Client: A target tryptophan sits in a loop beside a broad hydrophobic surface. How should a binder engage this site on the STAS/SEC14 domain-containing protein from Seohaeicola?

The target is: MTCRYDIFPDLNVARIIYAGYPKARDVVELIDALERDPKYHRTVDEIIHLSCIKWPKVDLAVVDNLCELIGGLFRMNNRCKRIAVVASQEPGRLIAARFLRVMERNSRLRAAYFTQTHPAMRFLGVCDGRLLEHAAPTPRLV

The starting 66-residue minibinder is: MSELEKAFEELIEVLKKNPDNYEKIREAAKKFLEAAKKDDSDFFNPPITFVLFMLASFFSFFRGKK

Modelled complex:
Amino acid sequence: MTCRYDIFPDLNVARIIYAGYPKARDVVELIDALERDPKYHRTVDEIIHLSCIKWPKVDLAVVDNLCELIGGLFRMNNRCKRIAVVASQEPGRLIAARFLRVMERNSRLRAAYFTQTHPAMRFLGVCDGRLLEHAAPTPRLV
Amino acid sequence: MSELEKAFEELIEVLKKNPDNYEKIREAAKKFLEAAKKDDSDFFNPPITFVLFMLASFFSFFRGKK
Repeated sequence: MTCRYDIFPDLNVARIIYAGYPKARDVVELIDALERDPKYHRTVDEIIHLSCIKWPKVDLAVVDNLCELIGGLFRMNNRCKRIAVVASQEPGRLIAARFLRVMERNSRLRAAYFTQTHPAMRFLGVCDGRLLEHAAPTPRLV
Repeated sequence: MSELEKAFEELIEVLKKNPDNYEKIREAAKKFLEAAKKDDSDFFNPPITFVLFMLASFFSFFRGKK
């Protein structure tokens, strides 16, 4: 599974994991699932993991031009959430940097990039071992 | 050009021409998202996927929720 999430209501954190070769359809399914989840709302903080993305070489000029343009898409967001982006290897680190650049154009958001999960948890004001586990979900046997 | 690619280009043009018109931006983004839901292509498109990554973090904006 290339896109998945878990919500931890007691922490007010959603953990989003992108892995492998996420396609537009995969991300749309994630968006659709988040829209239906009553535990997800605009004030839920986010930790986004990008270390397991295996995209081939990406045209950086195209992505950078997009960062300049899409900042307006997010200017209407409020300042009620924090977003931590975690990536320890390429291409996830490159994507994380672009994520942050877009977020910084929206002064109403608090966003930061980290190479490790623990500093990201500290940025979100949480300390819980559940957020250190982002492997694929264990199949249910029942 | 697929309908998803057309809707993406329209979104980009709206953003360029109307950077402060939130209603136009919202409508173009909704069209793009609907086109992405219908798209059956399995082709890798990093620019479109990157924009969808950003939308996943802010999807409540498109539903008019508080």

Consultant: Initially, the binder's third helix covers that surface, from target Trp55 to Phe74. The structures and every effect on binding described here come from computation, not experiment. Each trial edits the best design so far and is compared with it.

Client: What does Phe59Leu do in the binder's fourth helix?

Consultant: Predicted affinity falls. Phe59 rests against target Ile31 and Glu35. Leucine may cover them less well, but the variant has no reliable bound model to show this.

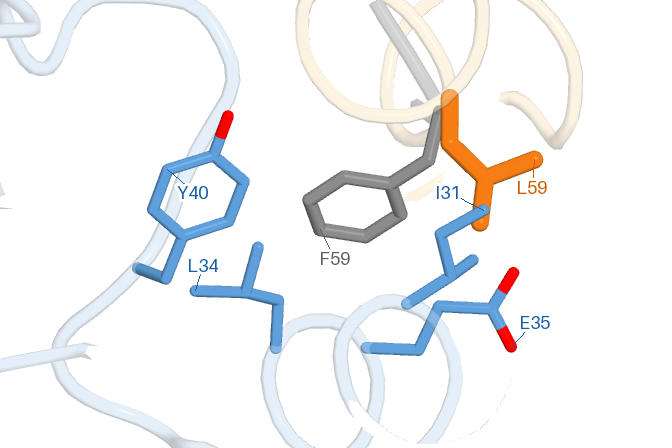
Phe59Leu, with the old side chain gray, the new one orange, and target Ile31, Leu34, Glu35 and Tyr40 blue. Throughout, dashed lines are the polar contacts of just the one model drawn; the description keeps to bonds found in a majority of the models.

Client: And Tyr22Lys/Lys37Asn, in the second helix?

Consultant: The pair lowers predicted affinity. Tyr22 touches target Met76, while Lys37 meets target Val28 and forms a salt bridge with Asp32. Asparagine cannot keep that charge pairing, but the new pose is uncertain and neither edit is isolated.

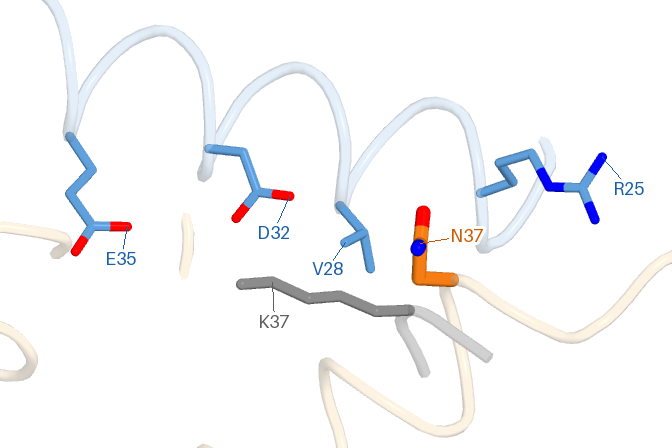
Lys37Asn beside target Val28 and Asp32.

Client: What about Ser57Tyr, in the third helix?

Consultant: Predicted affinity drops. Serine hydrogen-bonds to target Glu46 and has a backbone bond with Lys81. Tyrosine trades these for packing against target Glu46, Ile83, Phe99, Met103 and Leu109, which apparently does not compensate.

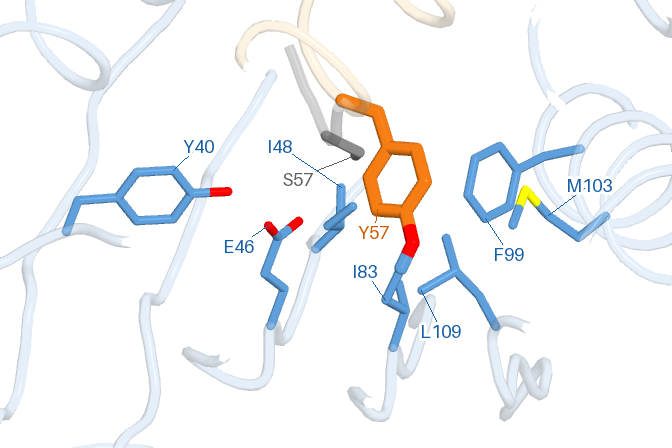
Ser57Tyr among target Glu46, Ile83, Phe99 and Met103.

Client: How does Phe58Tyr/Phe59Leu fare?

Consultant: It reduces predicted affinity. Binder Phe58, in a loop, lies among target Phe74, Ile83, Met103 and Leu109, where a hydroxyl may be unwelcome. However, no dependable pose emerges, and Phe59Leu is already unfavorable alone.

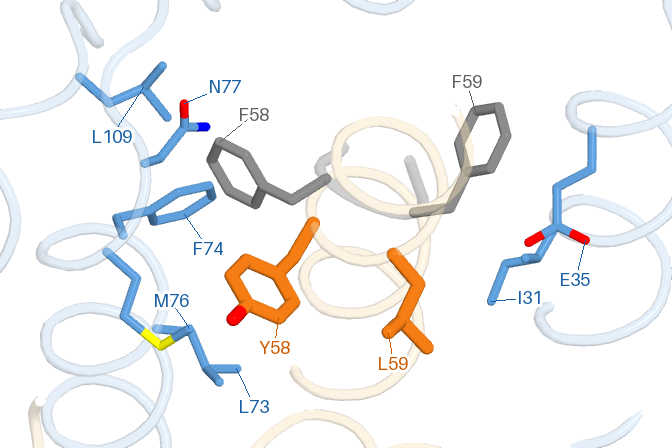
Phe58Tyr/Phe59Leu with target Ile31, Glu35, Phe74 and Leu109.

Client: Suppose the edit is Phe58Met?

Consultant: Predicted affinity rises, and Met58 is carried forward. It keeps target Phe74 and exchanges the ring's other partners for Leu73. A flexible hydrophobic chain may fit this loop better. Elsewhere, binder Phe44 gains target Tyr21 and Pro22, while binder Ser57 loses its bond to target Glu46.

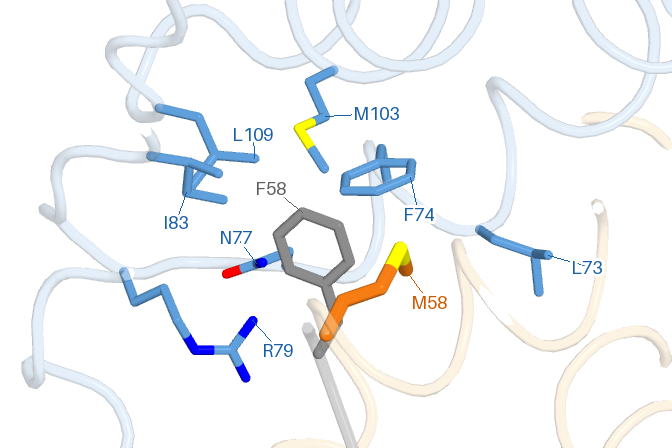
Phe58Met near target Leu73, Phe74, Ile83 and Met103.

Client: With that in place, what does Ser57Gln do?

Consultant: Predicted affinity falls. Serine now only grazes the target, whereas glutamine hydrogen-bonds to target Glu46 and meets Phe74, Ile83 and Phe99. Contacts lost elsewhere, with target Ile70 and Pro22, may outweigh those gains.

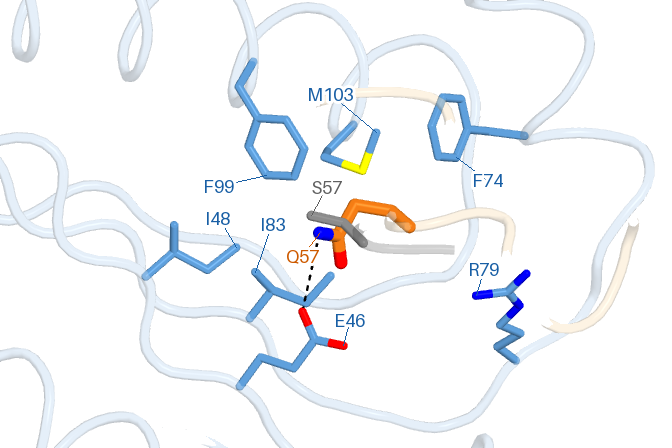
Ser57Gln with target Glu46, Phe74, Ile83 and Phe99.

Client: And Phe44Asp, in the loop before the third helix?

Consultant: That lowers predicted affinity. The ring lies against target Tyr21, Pro22, Lys23, Trp55 and Pro56. The small, charged aspartate merely brushes Tyr21 and Trp55, so lost packing is a likely cost.

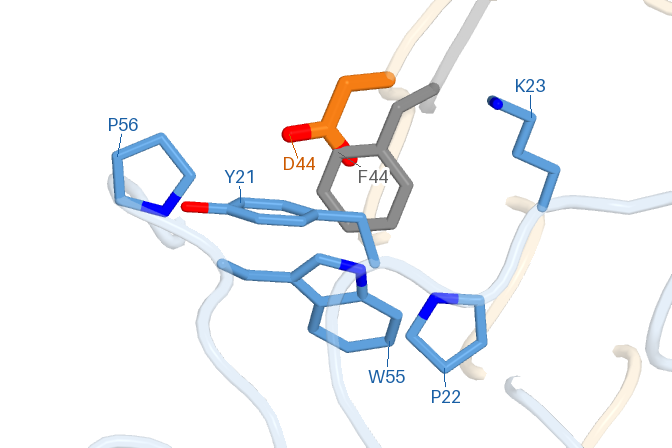
Phe44Asp beside target Tyr21, Lys23 and Trp55.

Client: What comes of Tyr22Met/Phe62Met?

Consultant: Predicted affinity declines. Met22 retains tyrosine's contact with target Met76, and binder position 62, in the fourth helix, goes from skimming target Leu73 to touching Met76 too. The contacts do not explain the decline.

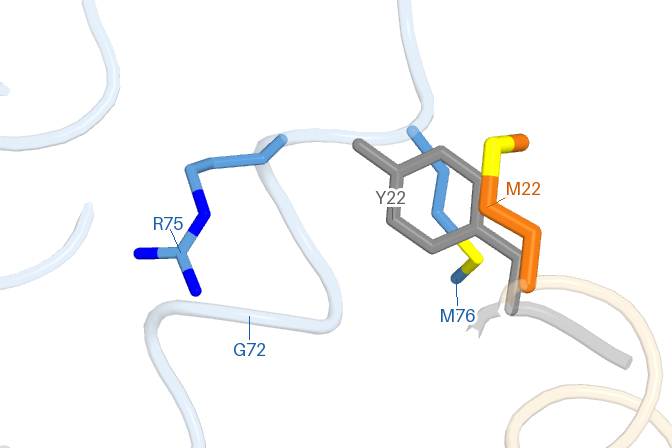
Tyr22Met near target Gly72, Arg75 and Met76.

Client: How about Phe44Asp/Phe53Met?

Consultant: Predicted affinity rises, so both edits stay. Asp44 has no stable target partner. In the third helix, Met53 keeps the ring's contacts with target Tyr18, Val27, Trp55 and Phe99, but not Pro22 or Ile53. Since Phe44Asp alone is unfavorable, Phe53Met appears to make the difference, perhaps by adapting better to this aromatic pocket. Whether it needs Asp44 is untested.

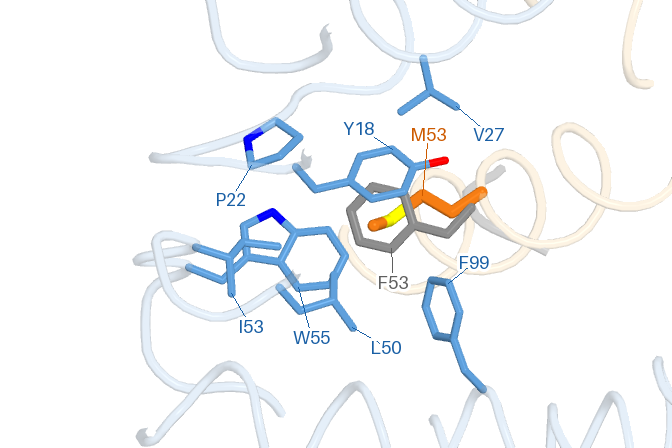
Phe53Met among target Tyr18, Val27, Trp55 and Phe99.

Client: What does Leu11Phe do in the first helix?

Consultant: It raises predicted affinity and joins the best design so far. Leucine just reaches target Leu73, and phenylalanine only skims Ile70 and Leu73. The benefit may be indirect, as binder Ile12 and Ile25 gain contacts with target Leu66 and Leu73, respectively.

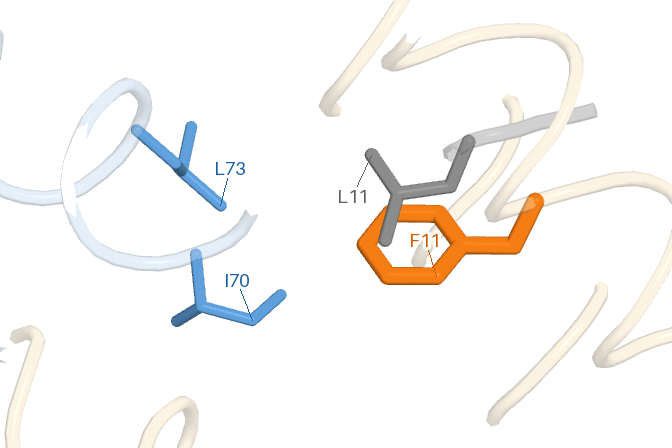
Leu11Phe beside target Ile70 and Leu73.

Client: And Thr49Val, in the third helix?

Consultant: Predicted affinity holds about level, so threonine stays. Both side chains touch target Pro22 and Trp55, and valine adds Lys23. Their similar shape may matter more than the hydroxyl.

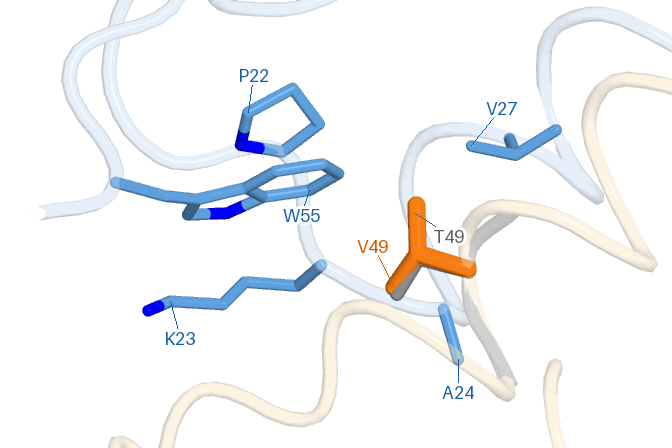
Thr49Val with target Pro22, Lys23 and Trp55.

Client: What happens with the reversal Met58Phe?

Consultant: Predicted affinity falls. Methionine touches target Leu73, Phe74 and Asn77, while phenylalanine misses Leu73. That supports the idea that a flexible chain fits here more easily.

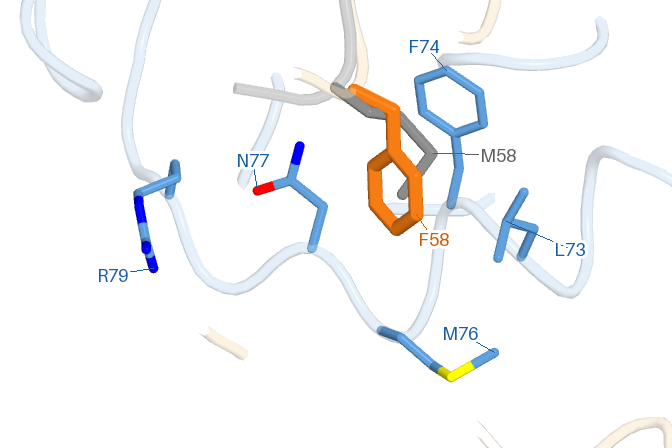
Met58Phe near target Leu73, Phe74 and Asn77.

Client: And Ala56Thr, in the third helix?

Consultant: Predicted affinity goes down. Either residue meets target Ile31, but with threonine, binder Leu33 loses that same partner, and binder Asp44 loses a salt bridge it has by now formed with target Lys23. A branched, polar side chain may crowd this spot.

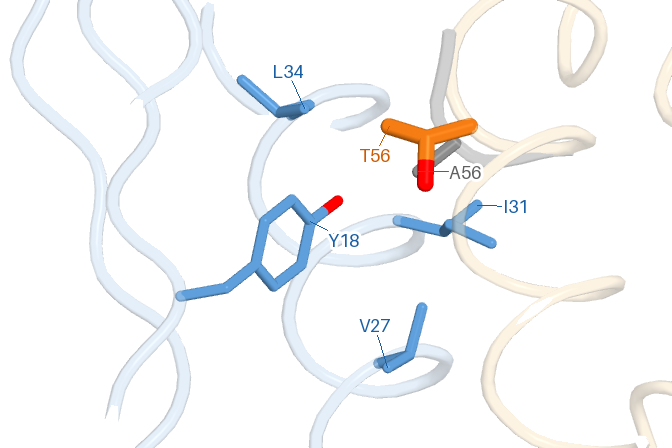
Ala56Thr beside target Val27, Ile31 and Leu34.

Client: What is the effect of Leu52Gln/Phe59Leu?

Consultant: Predicted affinity falls sharply. In the third helix, Leu52 covers target Ala24, Val27 and Val28; glutamine loses Val28 and puts an amide on a nonpolar patch. Binder position 59 shifts from target Tyr40, His41 and Arg42 to Ile31, Leu34, Glu35 and Tyr40. Burying the amide is plausibly costly, but Phe59Leu may share the blame.

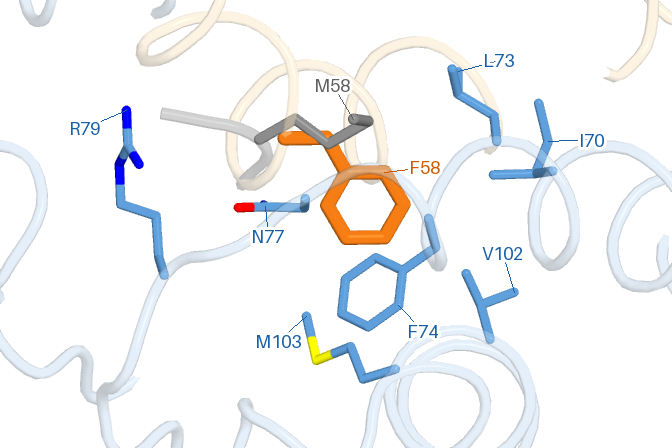
Met58Phe with target Leu73, Phe74 and Asn77.

Client: And Asp44Gln/Met58Phe, which comes just before that trial, on the same design?

Consultant: Predicted affinity is about unchanged, and neither edit is kept. Gln44 swaps the salt bridge with target Lys23 for contact with Tyr21, while Phe58 retains only target Phe74. Because Met58Phe alone is unfavorable, glutamine seems to offset it.

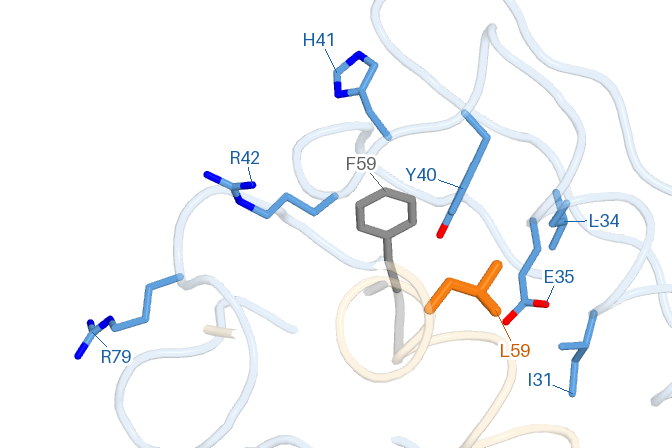
Phe59Leu among target Ile31, Glu35, Tyr40 and Arg42.

Client: What about Leu33Thr/Asp42Ala, in the second helix and following loop?

Consultant: Predicted affinity scarcely moves, and the pair is left behind. Thr33 keeps target Val28 but loses Ile31, and Ala42 gives up a backbone hydrogen bond with target Lys23. These contacts seem dispensable, or are balanced by new ones with target Ala24 and Met103.

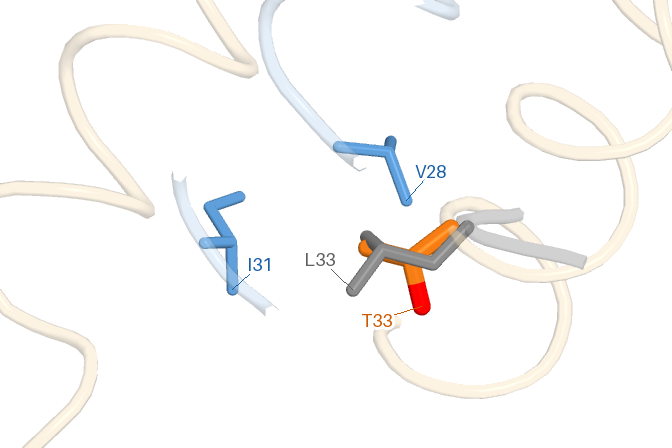
Leu33Thr beside target Val28 and Ile31.

Client: How does Ser57Gln/Ser60Gln fare?

Consultant: Predicted affinity rises, and both are kept. The serines hardly reach the target. Gln57 hydrogen-bonds to target Glu46 and Arg79, makes backbone bonds with Asn77 and Arg79, and lies against Phe74 and Met103. Gln60, in the fourth helix, meets target Arg42. Longer polar chains may bridge these gaps, but Ser57Gln alone is unfavorable in an earlier design, so neither edit earns sole credit.

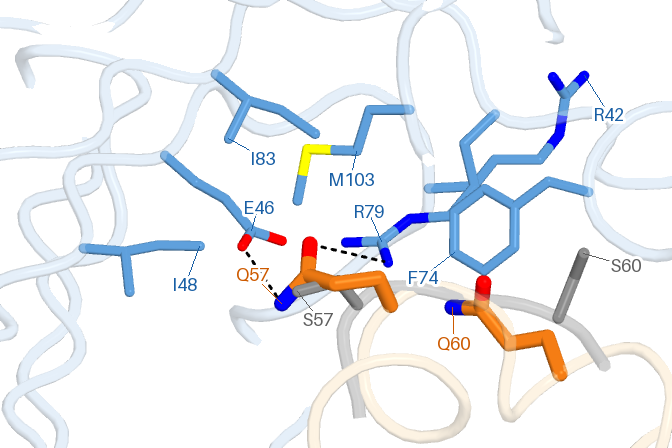
Ser57Gln/Ser60Gln with target Arg42, Glu46, Phe74 and Arg79.

Client: Which design is best overall?

Consultant: The one carrying Leu11Phe/Phe44Asp/Phe53Met/Ser57Gln/Phe58Met/Ser60Gln. Its predicted affinity is far above the start's, and its interface is confidently modelled.

Its sequence is: MSELEKAFEEFIEVLKKNPDNYEKIREAAKKFLEAAKKDDSDFDNPPITFVLMMLAQMFQFFRGKK

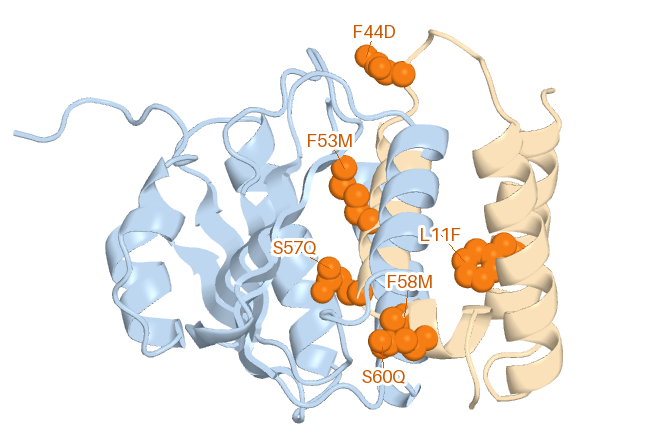
The final complex, with the target pale blue, the binder pale orange and changed side chains as orange spheres.

Client: So what does this target want from a binder?

Consultant: The predictions favor a hydrophobic third helix, with binder Phe50, Val51, Leu52 and Met54 covering the nonpolar surface, supported by the first helix along target Leu66 to Leu73. They favor flexible methionine at binder position 58, beside target Leu73 and Phe74, and at 53, against target Trp55, at least with binder Asp44 present. Binder position 56 does better small, 59 and 11 aromatic, and 57 and 60 as paired glutamines reaching target Glu46, Arg79 and Arg42.

On the binder, they discourage tyrosine at 57, threonine at 56, leucine at 59 and probably a polar residue at 52. Combinations deserve separate judgment, since an edit that lowers predicted affinity alone can belong to a pair that raises it.